The target was an ECF-subfamily RNA polymerase sigma-70 factor from Nocardioides, possibly a single domain of it: MSPAVDESHVALVEALRQLPEAQRRALVLHHIADLSVHAVAAEVGVPEGTIKARLSRGRTALAVLLADPDDRPRGGLQEGASHA

The starting binder was an antibody Fv: VH: QVQLQQSDAELVKPGASVKISCKASGYTFTDDNMHWAKQKPEQGLEWIGYINLDTGFTKYNEKFKGKATLTADKSSSTAYMQLNSLTSEDSAVYFCKRDDDRHWGQGTTLTVSS VL: DIQMTQSPASLSVSVGETVTITCRASENIRNFLAWYQQKQGKSPQLLVYANNKLNDGVPSRFSGSGSGTQYSLKINSLQSEDFGSYYCQHNLSKALTFGGGTRLEIK

Structure prediction before any mutation:
């Protein structure tokens, strides 16, 4: 495993740990375990629309957490835009 | 009320490229991934790939890497598939479909002919 | 990727008969399977989702069953409007796979 991959993995894990559990769980199941939204919804026991909302909010939060320090804090971060 | 409206049939020569559109209405465009599928005459359906309409991330069936490119325009709620270096093997009907499995476009017939 | 094997490739049957179409997955797909009907010249239409749940408006003569790697679509008392092509599709993962299809023809 190269050092660059190890650093990216650590940063991703730390960012995921900062998310609400529901968003983290949805992201892990869908993006890391490669489950469809259908399968994630069944696993978690909620409607698919709820999973889609968790994924959208989780991805937005994760993008902020993984942003380059030179880009922070960003004026104009668009919370609540078309990601509901 | 959900509708996926695809662009008209195309007749093109070998070696050309084509860009097929899929305009979505009746729902929030970025809520679902958009998938594309190919169906040759009298043959089954092949999955081409999907695009995450929120992030632009794409994933392709290995068979279609280099052949197909998936893009989208959020402002017009339209997904696109470009097919390059066309041959007669690309003659087919192409469909867009939502993740929900319930909504498919009407299909776009591509004919590649000398 | 998960491979889907559908059989038979075609059937010639009469109105009123009962038909069973099967799909086998290369690995356990945990009931994440859809069945589609496709009329000639039209897009596929969802019949069954999650293995055994009927989509809205689908007649009760259609039913899905199975588990694990082996799944079936049954059509009881076949009607004239049921002729066409049928496909299974898994949606356990984001990469989708379709079965090869079954063409159902009038005898």
């Amino acid at each position: 495993m190269s050092p660059a991959v190890d650093e990216s993995h650590v940063a991703l894990v730390e960012a995921l740990r900062q998310l609400p559990e529901a968003q983290r769980r949805a992201l892990v199941l869908h993006h890391i375990a490669d489950l469809s939204v259908h399968a994630v919804a069944a696993e978690v026991g909620v409607p698919e629309g709820t999973i889609k909302a968790r994924l959208s909010r989780g991805r937005t939060a994760l993008a902020v957490l993984l942003a380059d320090p030179d880009d922070r804090p960003r004026g104009g971060l668009q919370e609540g835009a078309s990601h509901a | 009320q959900v509708q996926l409206q695809q662009s008209d049939a195309e007749l093109v020569k070998p070696g050309a490229s084509v860009k097929i559109s899929c305009k979505a209405s009746g729902y929030t465009f970025t809520d679902d991934n958009m998938h594309w599928a190919k169906q040759k005459p009298e043959q089954g359906l092949e999955w081409i790939g999907y695009i995450n309409l929120d992030t632009g991330f794409t994933k392709y069936n290995e068979k279609f890497k280099g052949k197909a490119t998936l893009t989208a325009d959020k402002s017009s709620s339209t997904a696109y598939m470009q097919l390059n270096s066309l041959t007669s093997e690309d003659s087919a009907v192409y469909f867009c479909k939502r993740d929900d499995d319930r909504h498919w476009g009407q299909g776009t017939t591509l004919t590649v002919s000398s | 990727d998960i491979q889907m094997t559908q059989s038979p490739a075609s059937l010639s049957v009469s109105v009123g008969e009962t038909v069973t179409i099967t799909c086998r997955a290369s690995e356990n797909i945990r009931n994440f399977l859809a069945w589609y009907q496709q009329k000639q010249g039209k897009s596929p239409q969802l019949l069954v989702y999650a293995n055994n749940k009927l989509n809205d408006g689908v007649p009760s003569r259609f039913s899905g069953s199975g588990s694990g790697t082996q799944y079936s679509l049954k059509i009881n008392s076949l009607q004239s409007e049921d002729f066409g092509s049928y496909y299974c599709q898994h949606n356990l993962s984001k990469a989708l796979t379709f079965g090869g299809g079954t063409r159902l023809e009038i005898k």

The site comprised a loop, Asp34 to Ser36, and helical surfaces bearing His30, His31, Val37 to Ala39, Lys52 and Arg59. Initially, the heavy chain formed salt bridges with Asp34, Lys52 and Arg59, while light-chain CDR3 hydrogen-bonded along the loop. Numbering is sequential along each chain, and residues without a chain label are the target's. All structures and binding effects were computed, and none was tested experimentally. Each variant was built on and compared with the best design so far, the template.

The first variant combined heavy-chain T55L and D99E with light-chain N91D. The threonine had grazed Arg59, the aspartate's backbone had hydrogen-bonded to His38, and the asparagine had bonded to Ser36 and His38. The prediction was enhanced binding, and this became the template. Heavy-chain Leu55 packed on Arg59, plausibly because leucine suits the hydrocarbon stretch of arginine. Both other changes gave up their His38 hydrogen bonds, but heavy-chain Arg102 gained one.

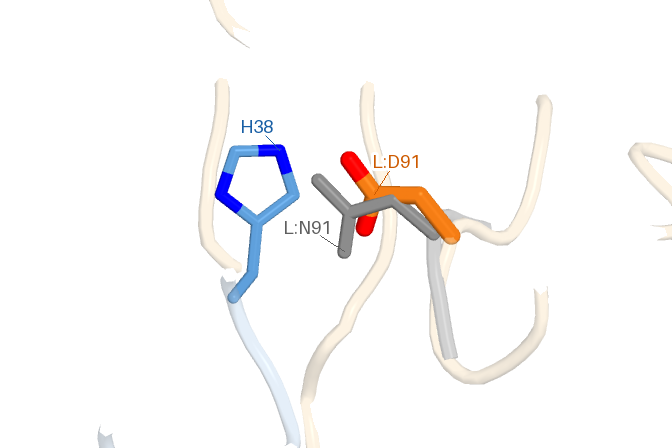
Light-chain N91D is shown beside His38, with the old side chain gray, the new one orange and target residues blue. Each close-up shows one of several predicted models, with close polar atoms joined by dashes; the text counts only contacts that most of the models share.

Next came light-chain N51A, K94R and A95P. The asparagine had no steady contact, the lysine held His30 and formed a salt bridge with Asp34, and the alanine brushed Asp34. Modeling suggested much looser binding. No reliable pose emerged, leaving the cause unclear.

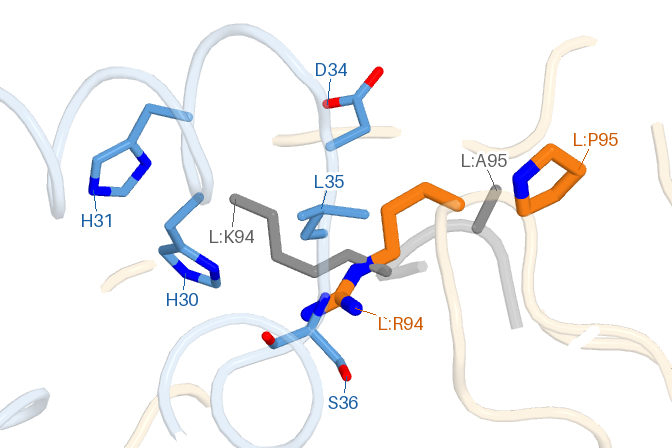
Light-chain K94R and A95P are shown with His30, His31 and Asp34 to Ser36.

Light-chain K94R and A95P were then joined by heavy-chain N52I, at an asparagine that skimmed Arg59. The predicted effect was unfavorable. The complex was again too uncertain to separate the three changes.

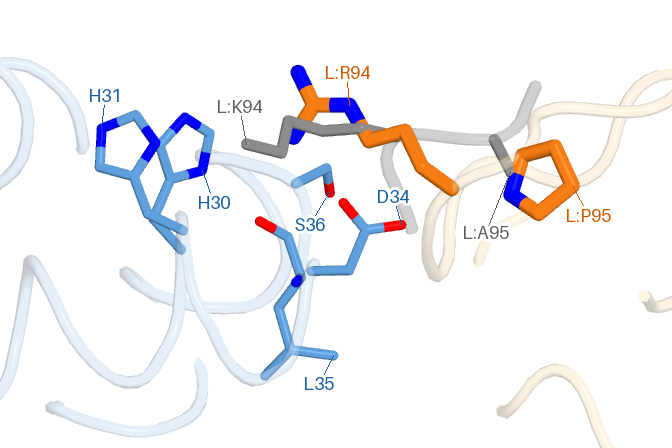
Light-chain K94R and A95P are overlaid on the template's pose near His30 and Asp34.

Heavy-chain Y50F and R102T altered a tyrosine without steady contact and the arginine that bonded to and packed on His38. Interaction was predicted to be strongly disfavored. No dependable pose was found, though threonine may have been too short to reach His38.

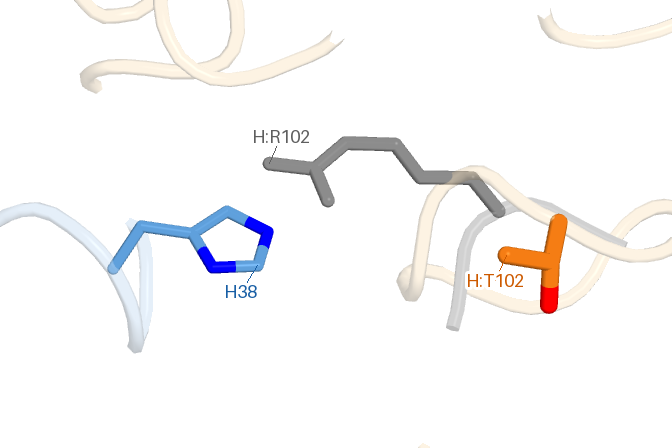
Heavy-chain R102T is overlaid on the template's pose beside His38.

Heavy-chain D100S accompanied light-chain F32L and L92P. The aspartate had touched Val37 and paired with Lys52, the phenylalanine had covered His38, Ala39 and Ala42, and the leucine's backbone had bonded to Ser36. Predicted affinity fell sharply, and the pose was uncertain. Proline lacks an amide hydrogen, so it could have disrupted the backbone pairing.

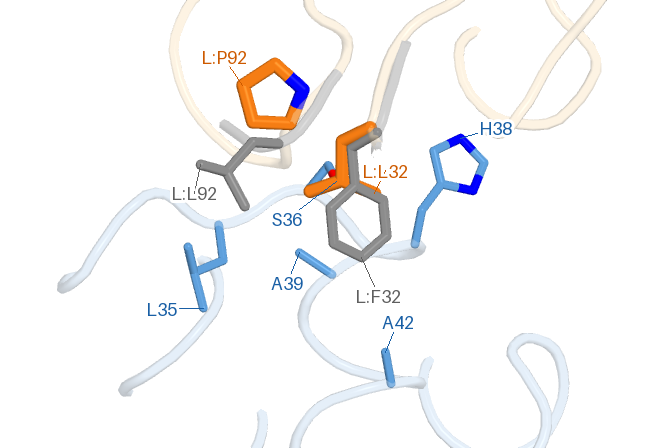
Light-chain L92P and F32L are overlaid on the template's pose near Ser36, His38 and Ala39.

Heavy-chain N52D came with light-chain R30E and D91R. The old residues had, respectively, grazed Arg59, paired with Glu43, and contacted Ser36 and His38. The prediction was greatly reduced binding, without a trustworthy pose. One possible cause was repulsion between light-chain Glu30 and Glu43.

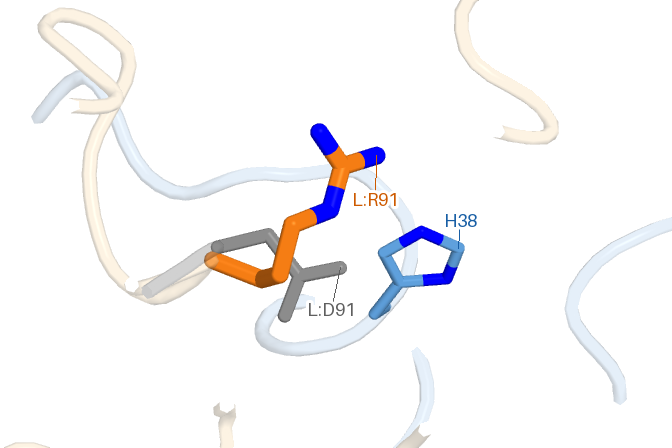
Light-chain D91R is overlaid on the template's pose beside His38.

Heavy-chain D31N, at an aspartate barely reaching Lys52, was combined with light-chain L92F and A95P, at residues bonding to Ser36 and brushing Asp34. Modeling suggested looser binding, but gave no contacts firm enough to explain it.

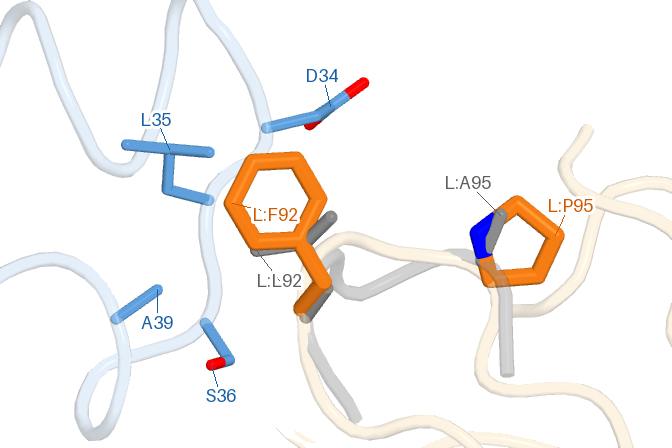
Light-chain L92F and A95P are shown with Asp34 to Ser36 and Ala39.

Heavy-chain N33H replaced an asparagine grazing His30, while light-chain F32V and K94H replaced the ring on His38 and the lysine paired with Asp34. The computed effect was unfavorable, with the pose unresolved. A smaller packing surface and a mostly neutral histidine may both have contributed.

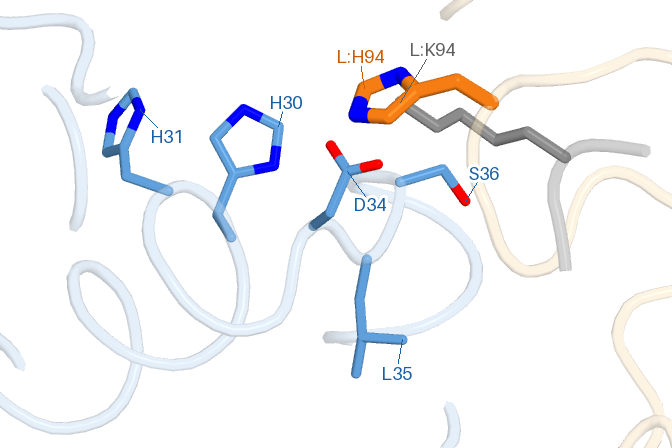
Light-chain K94H is shown with His30, His31 and Asp34 to Ser36.

Heavy-chain N33D and light-chain K94R revisited the asparagine near His30 and the lysine holding His30 and Asp34. Interaction was predicted to be strongly favored, and both changes entered the template. Light-chain Arg94 lost the salt bridge but kept the backbone bond to Asp34 and extended its packing to Leu35. Heavy-chain Asp33 made no steady contact, while heavy-chain Tyr50 gained a bond to Asp34 and heavy-chain Asp31 one to Lys52. Since K94R had also appeared in two poorer variants, the benefit probably depended on its context.

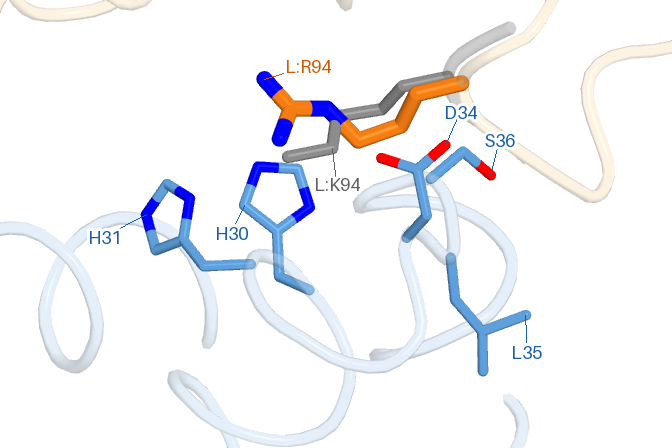
Light-chain K94R is shown against His30 and Asp34 to Ser36.

Heavy-chain D54Q was combined with light-chain F32T and S93Y. The aspartate had paired with Arg59, the phenylalanine had covered His38, Ala39 and Ala42, and the serine had skimmed the loop. Predicted affinity weakened. Heavy-chain Gln54 bonded to Ser56, Arg59 and Thr60, and light-chain Tyr93 packed on Asp34 and Leu35. However, light-chain Thr32 lost contact and the salt bridges to Arg59 and Lys52 disappeared, apparently outweighing the gains.

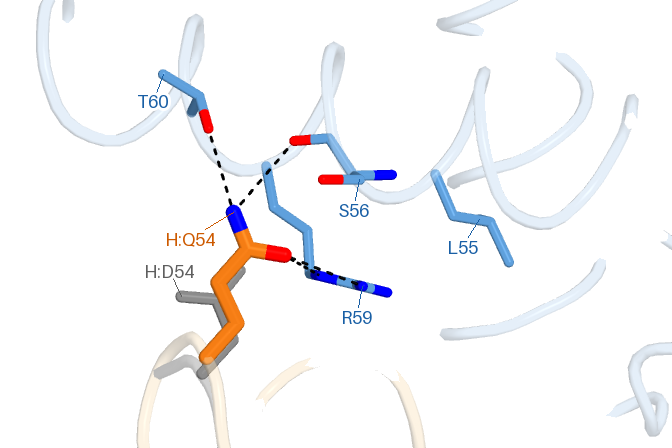
Heavy-chain D54Q is shown with Ser56, Arg59 and Thr60.

Heavy-chain D54Q was then tried with light-chain F32W and R94H, altering the residues on Arg59, on His38, and on His30, Asp34 and Leu35. The prediction was much reduced binding. Without a credible pose, neither the larger ring nor the lost charges could be singled out.

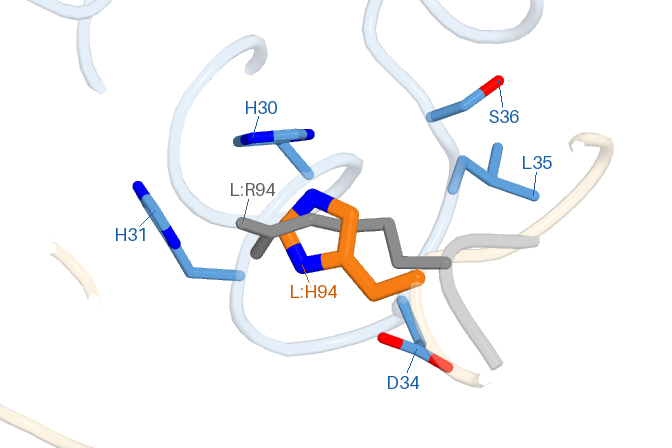
Light-chain R94H is shown with His30, His31 and Asp34 to Ser36.

Heavy-chain D100S returned with light-chain D91G and S93L, replacing the partner of Lys52, the aspartate against Ser36 and His38, and the serine beside the loop. Modeling suggested far looser binding and settled on no clear pose. Glycine may have left His38 unsupported and made the binder's loop too flexible.

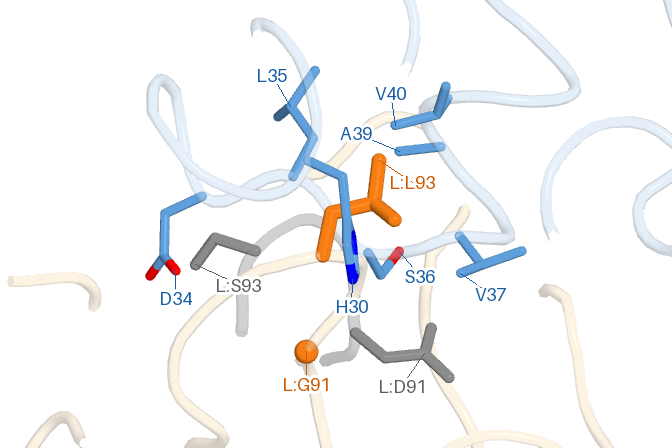
Light-chain S93L and D91G are overlaid on the template's pose near Asp34 to Val37.

Heavy-chain L53P and D54M came with light-chain N51A. Only the aspartate had steady contact, through packing and a salt bridge with Arg59. The predicted effect was favorable, and all three were carried forward. The pose shifted: heavy-chain Met54 packed on Arg59 and Thr60, heavy-chain Asp31 bonded to Ser56 and Arg59, and heavy-chain Asn52 met His31, while the bonds to Lys52 were lost. Flexible, nonpolar methionine seemed to suit this helix face, although proline may have helped by shaping the binder's loop.

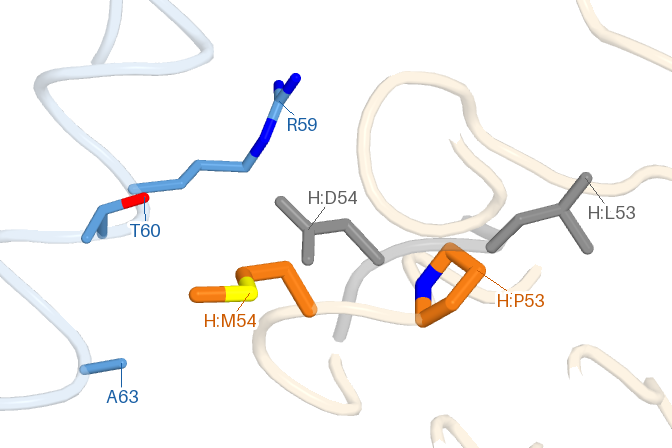
Heavy-chain D54M and L53P are shown with Arg59, Thr60 and Ala63.

Heavy-chain N52A shortened the residue packing on His31, alongside light-chain N31G, at a position without steady contact, and A95P, near Asp34. Interaction was predicted to be favored, making this the template. The new residues scarcely touched the target. Instead, heavy-chain Tyr50 switched from Asp34 to His31, perhaps using room left by alanine, and heavy-chain Asp33 bonded to His30 as light-chain Arg94 released it. Light-chain N51A, K94R and A95P, poor as an earlier trio, were now all accommodated.

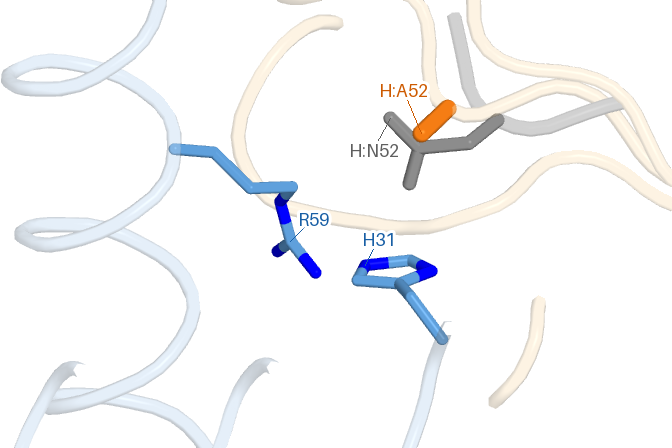
Heavy-chain N52A is shown with His31 and Arg59.

Heavy-chain D32K and light-chain R94K changed an aspartate grazing Arg59 and the arginine lying on Asp34. Predicted affinity dropped steeply. Light-chain Lys94 preserved the Asp34 contacts, but heavy-chain Lys32 sat near Lys52, making charge repulsion a likely contributor.

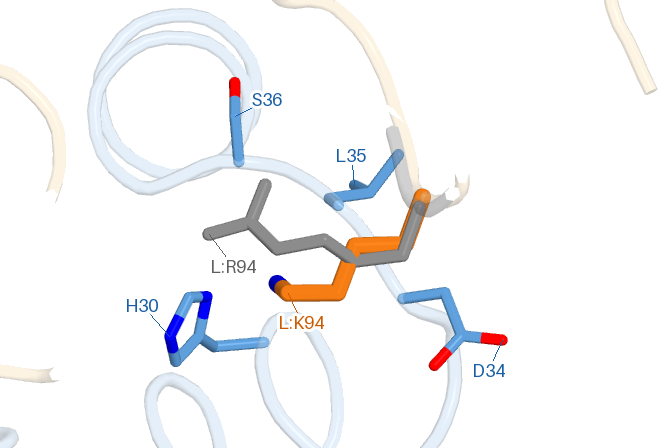
Light-chain R94K is shown with His30 and Asp34 to Ser36.

Heavy-chain D33E, L55V and F57D followed. The aspartate had bonded to His30 and paired with Arg59, the leucine had packed on Arg59, Leu62 and Ala63, and the phenylalanine had covered His31. The prediction was greatly reduced binding. Glutamate and valine kept those partners, whereas heavy-chain Asp57 hardly reached His31, pointing to lost aromatic packing.

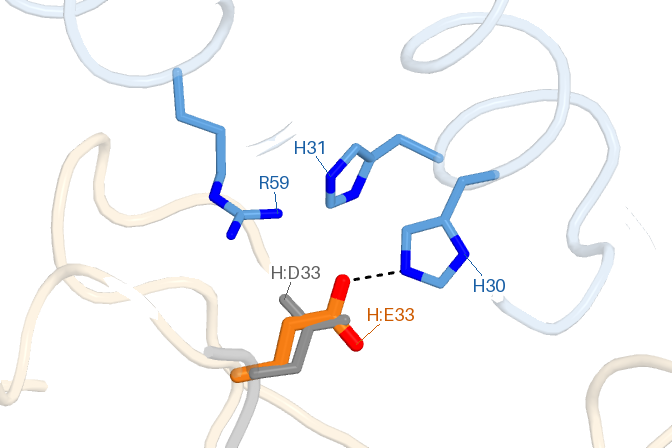
Heavy-chain D33E is shown with His30, His31 and Arg59.

Heavy-chain D33N and A52N and light-chain D91N restored three starting asparagines. They replaced the aspartate linking His30 and Arg59, the alanine near His31, and the aspartate on Ser36 and His38. Modeling suggested much looser binding. Light-chain Asn91 kept its contacts and heavy-chain Asn52 packed on Arg59, but heavy-chain Asn33 retained only the His30 bond. The missing Arg59 salt bridge was a plausible cause.

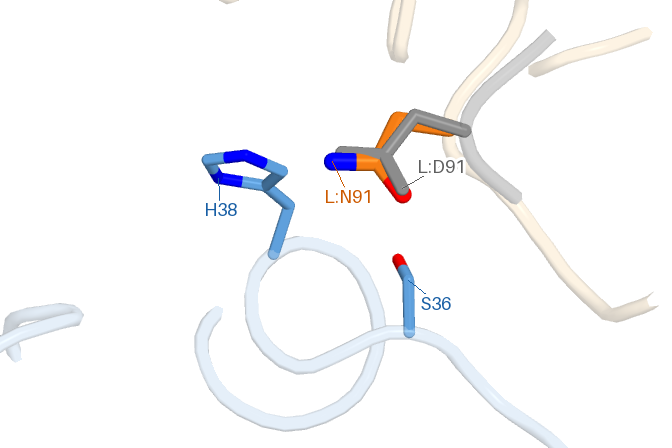
Light-chain D91N is shown with Ser36 and His38.

Heavy-chain Y50D and light-chain R94N replaced the tyrosine bonded to and packed on His31 and the arginine on Asp34. The predicted effect was strongly unfavorable. Light-chain Asn94 still held Asp34, but heavy-chain Asp50 lost contact, suggesting that the tyrosine's reach and ring mattered.

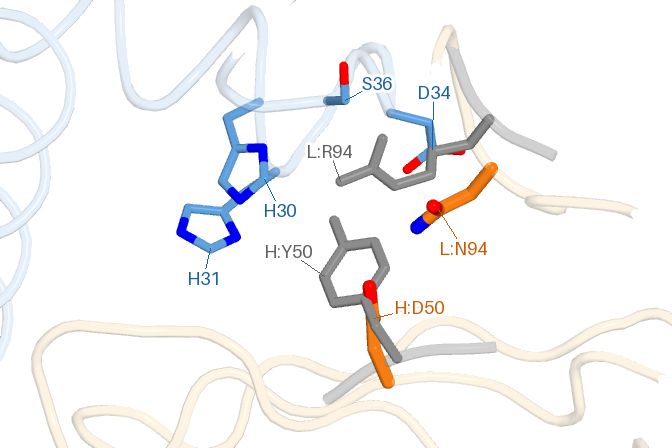
Light-chain R94N and heavy-chain Y50D are shown with His30, His31, Asp34 and Ser36.

The best design carried heavy-chain N33D, N52A, L53P, D54M, T55L and D99E, and light-chain N31G, N51A, N91D, K94R and A95P. It had a confidently modeled interface and was predicted to bind far better than the start.

Its sequence was: VH: QVQLQQSDAELVKPGASVKISCKASGYTFTDDDMHWAKQKPEQGLEWIGYIAPMLGFTKYNEKFKGKATLTADKSSSTAYMQLNSLTSEDSAVYFCKREDDRHWGQGTTLTVSS VL: DIQMTQSPASLSVSVGETVTITCRASENIRGFLAWYQQKQGKSPQLLVYAANKLNDGVPSRFSGSGSGTQYSLKINSLQSEDFGSYYCQHDLSRPLTFGGGTRLEIK

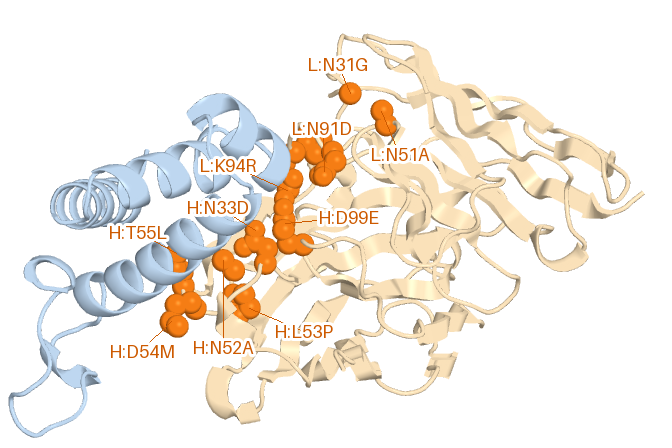
The final complex is shown with the target pale blue, the binder pale orange and changed side chains as orange spheres.

Although changes were always tested in groups, the predictions favored a recognizable arrangement. On the heavy chain, it placed aromatic Tyr50 and Phe57 against His31, with a small residue at position 52. Nonpolar heavy-chain Met54 and Leu55 covered the helix from Arg59 to Ala63. Heavy-chain Asp33 linked His30 and Arg59, heavy-chain Asp31 bonded to Ser56, and heavy-chain Lys59 paired with Asp34. On the light chain, the predictions favored Phe32 and Asp91 against His38, with backbone bonds from Leu92 and Arg94 to the target loop. They argued against removing the rings at His31, replacing light-chain Phe32 or Arg94, putting proline at light-chain position 92, neutralizing heavy-chain Asp33, or bringing positive charge near Lys52.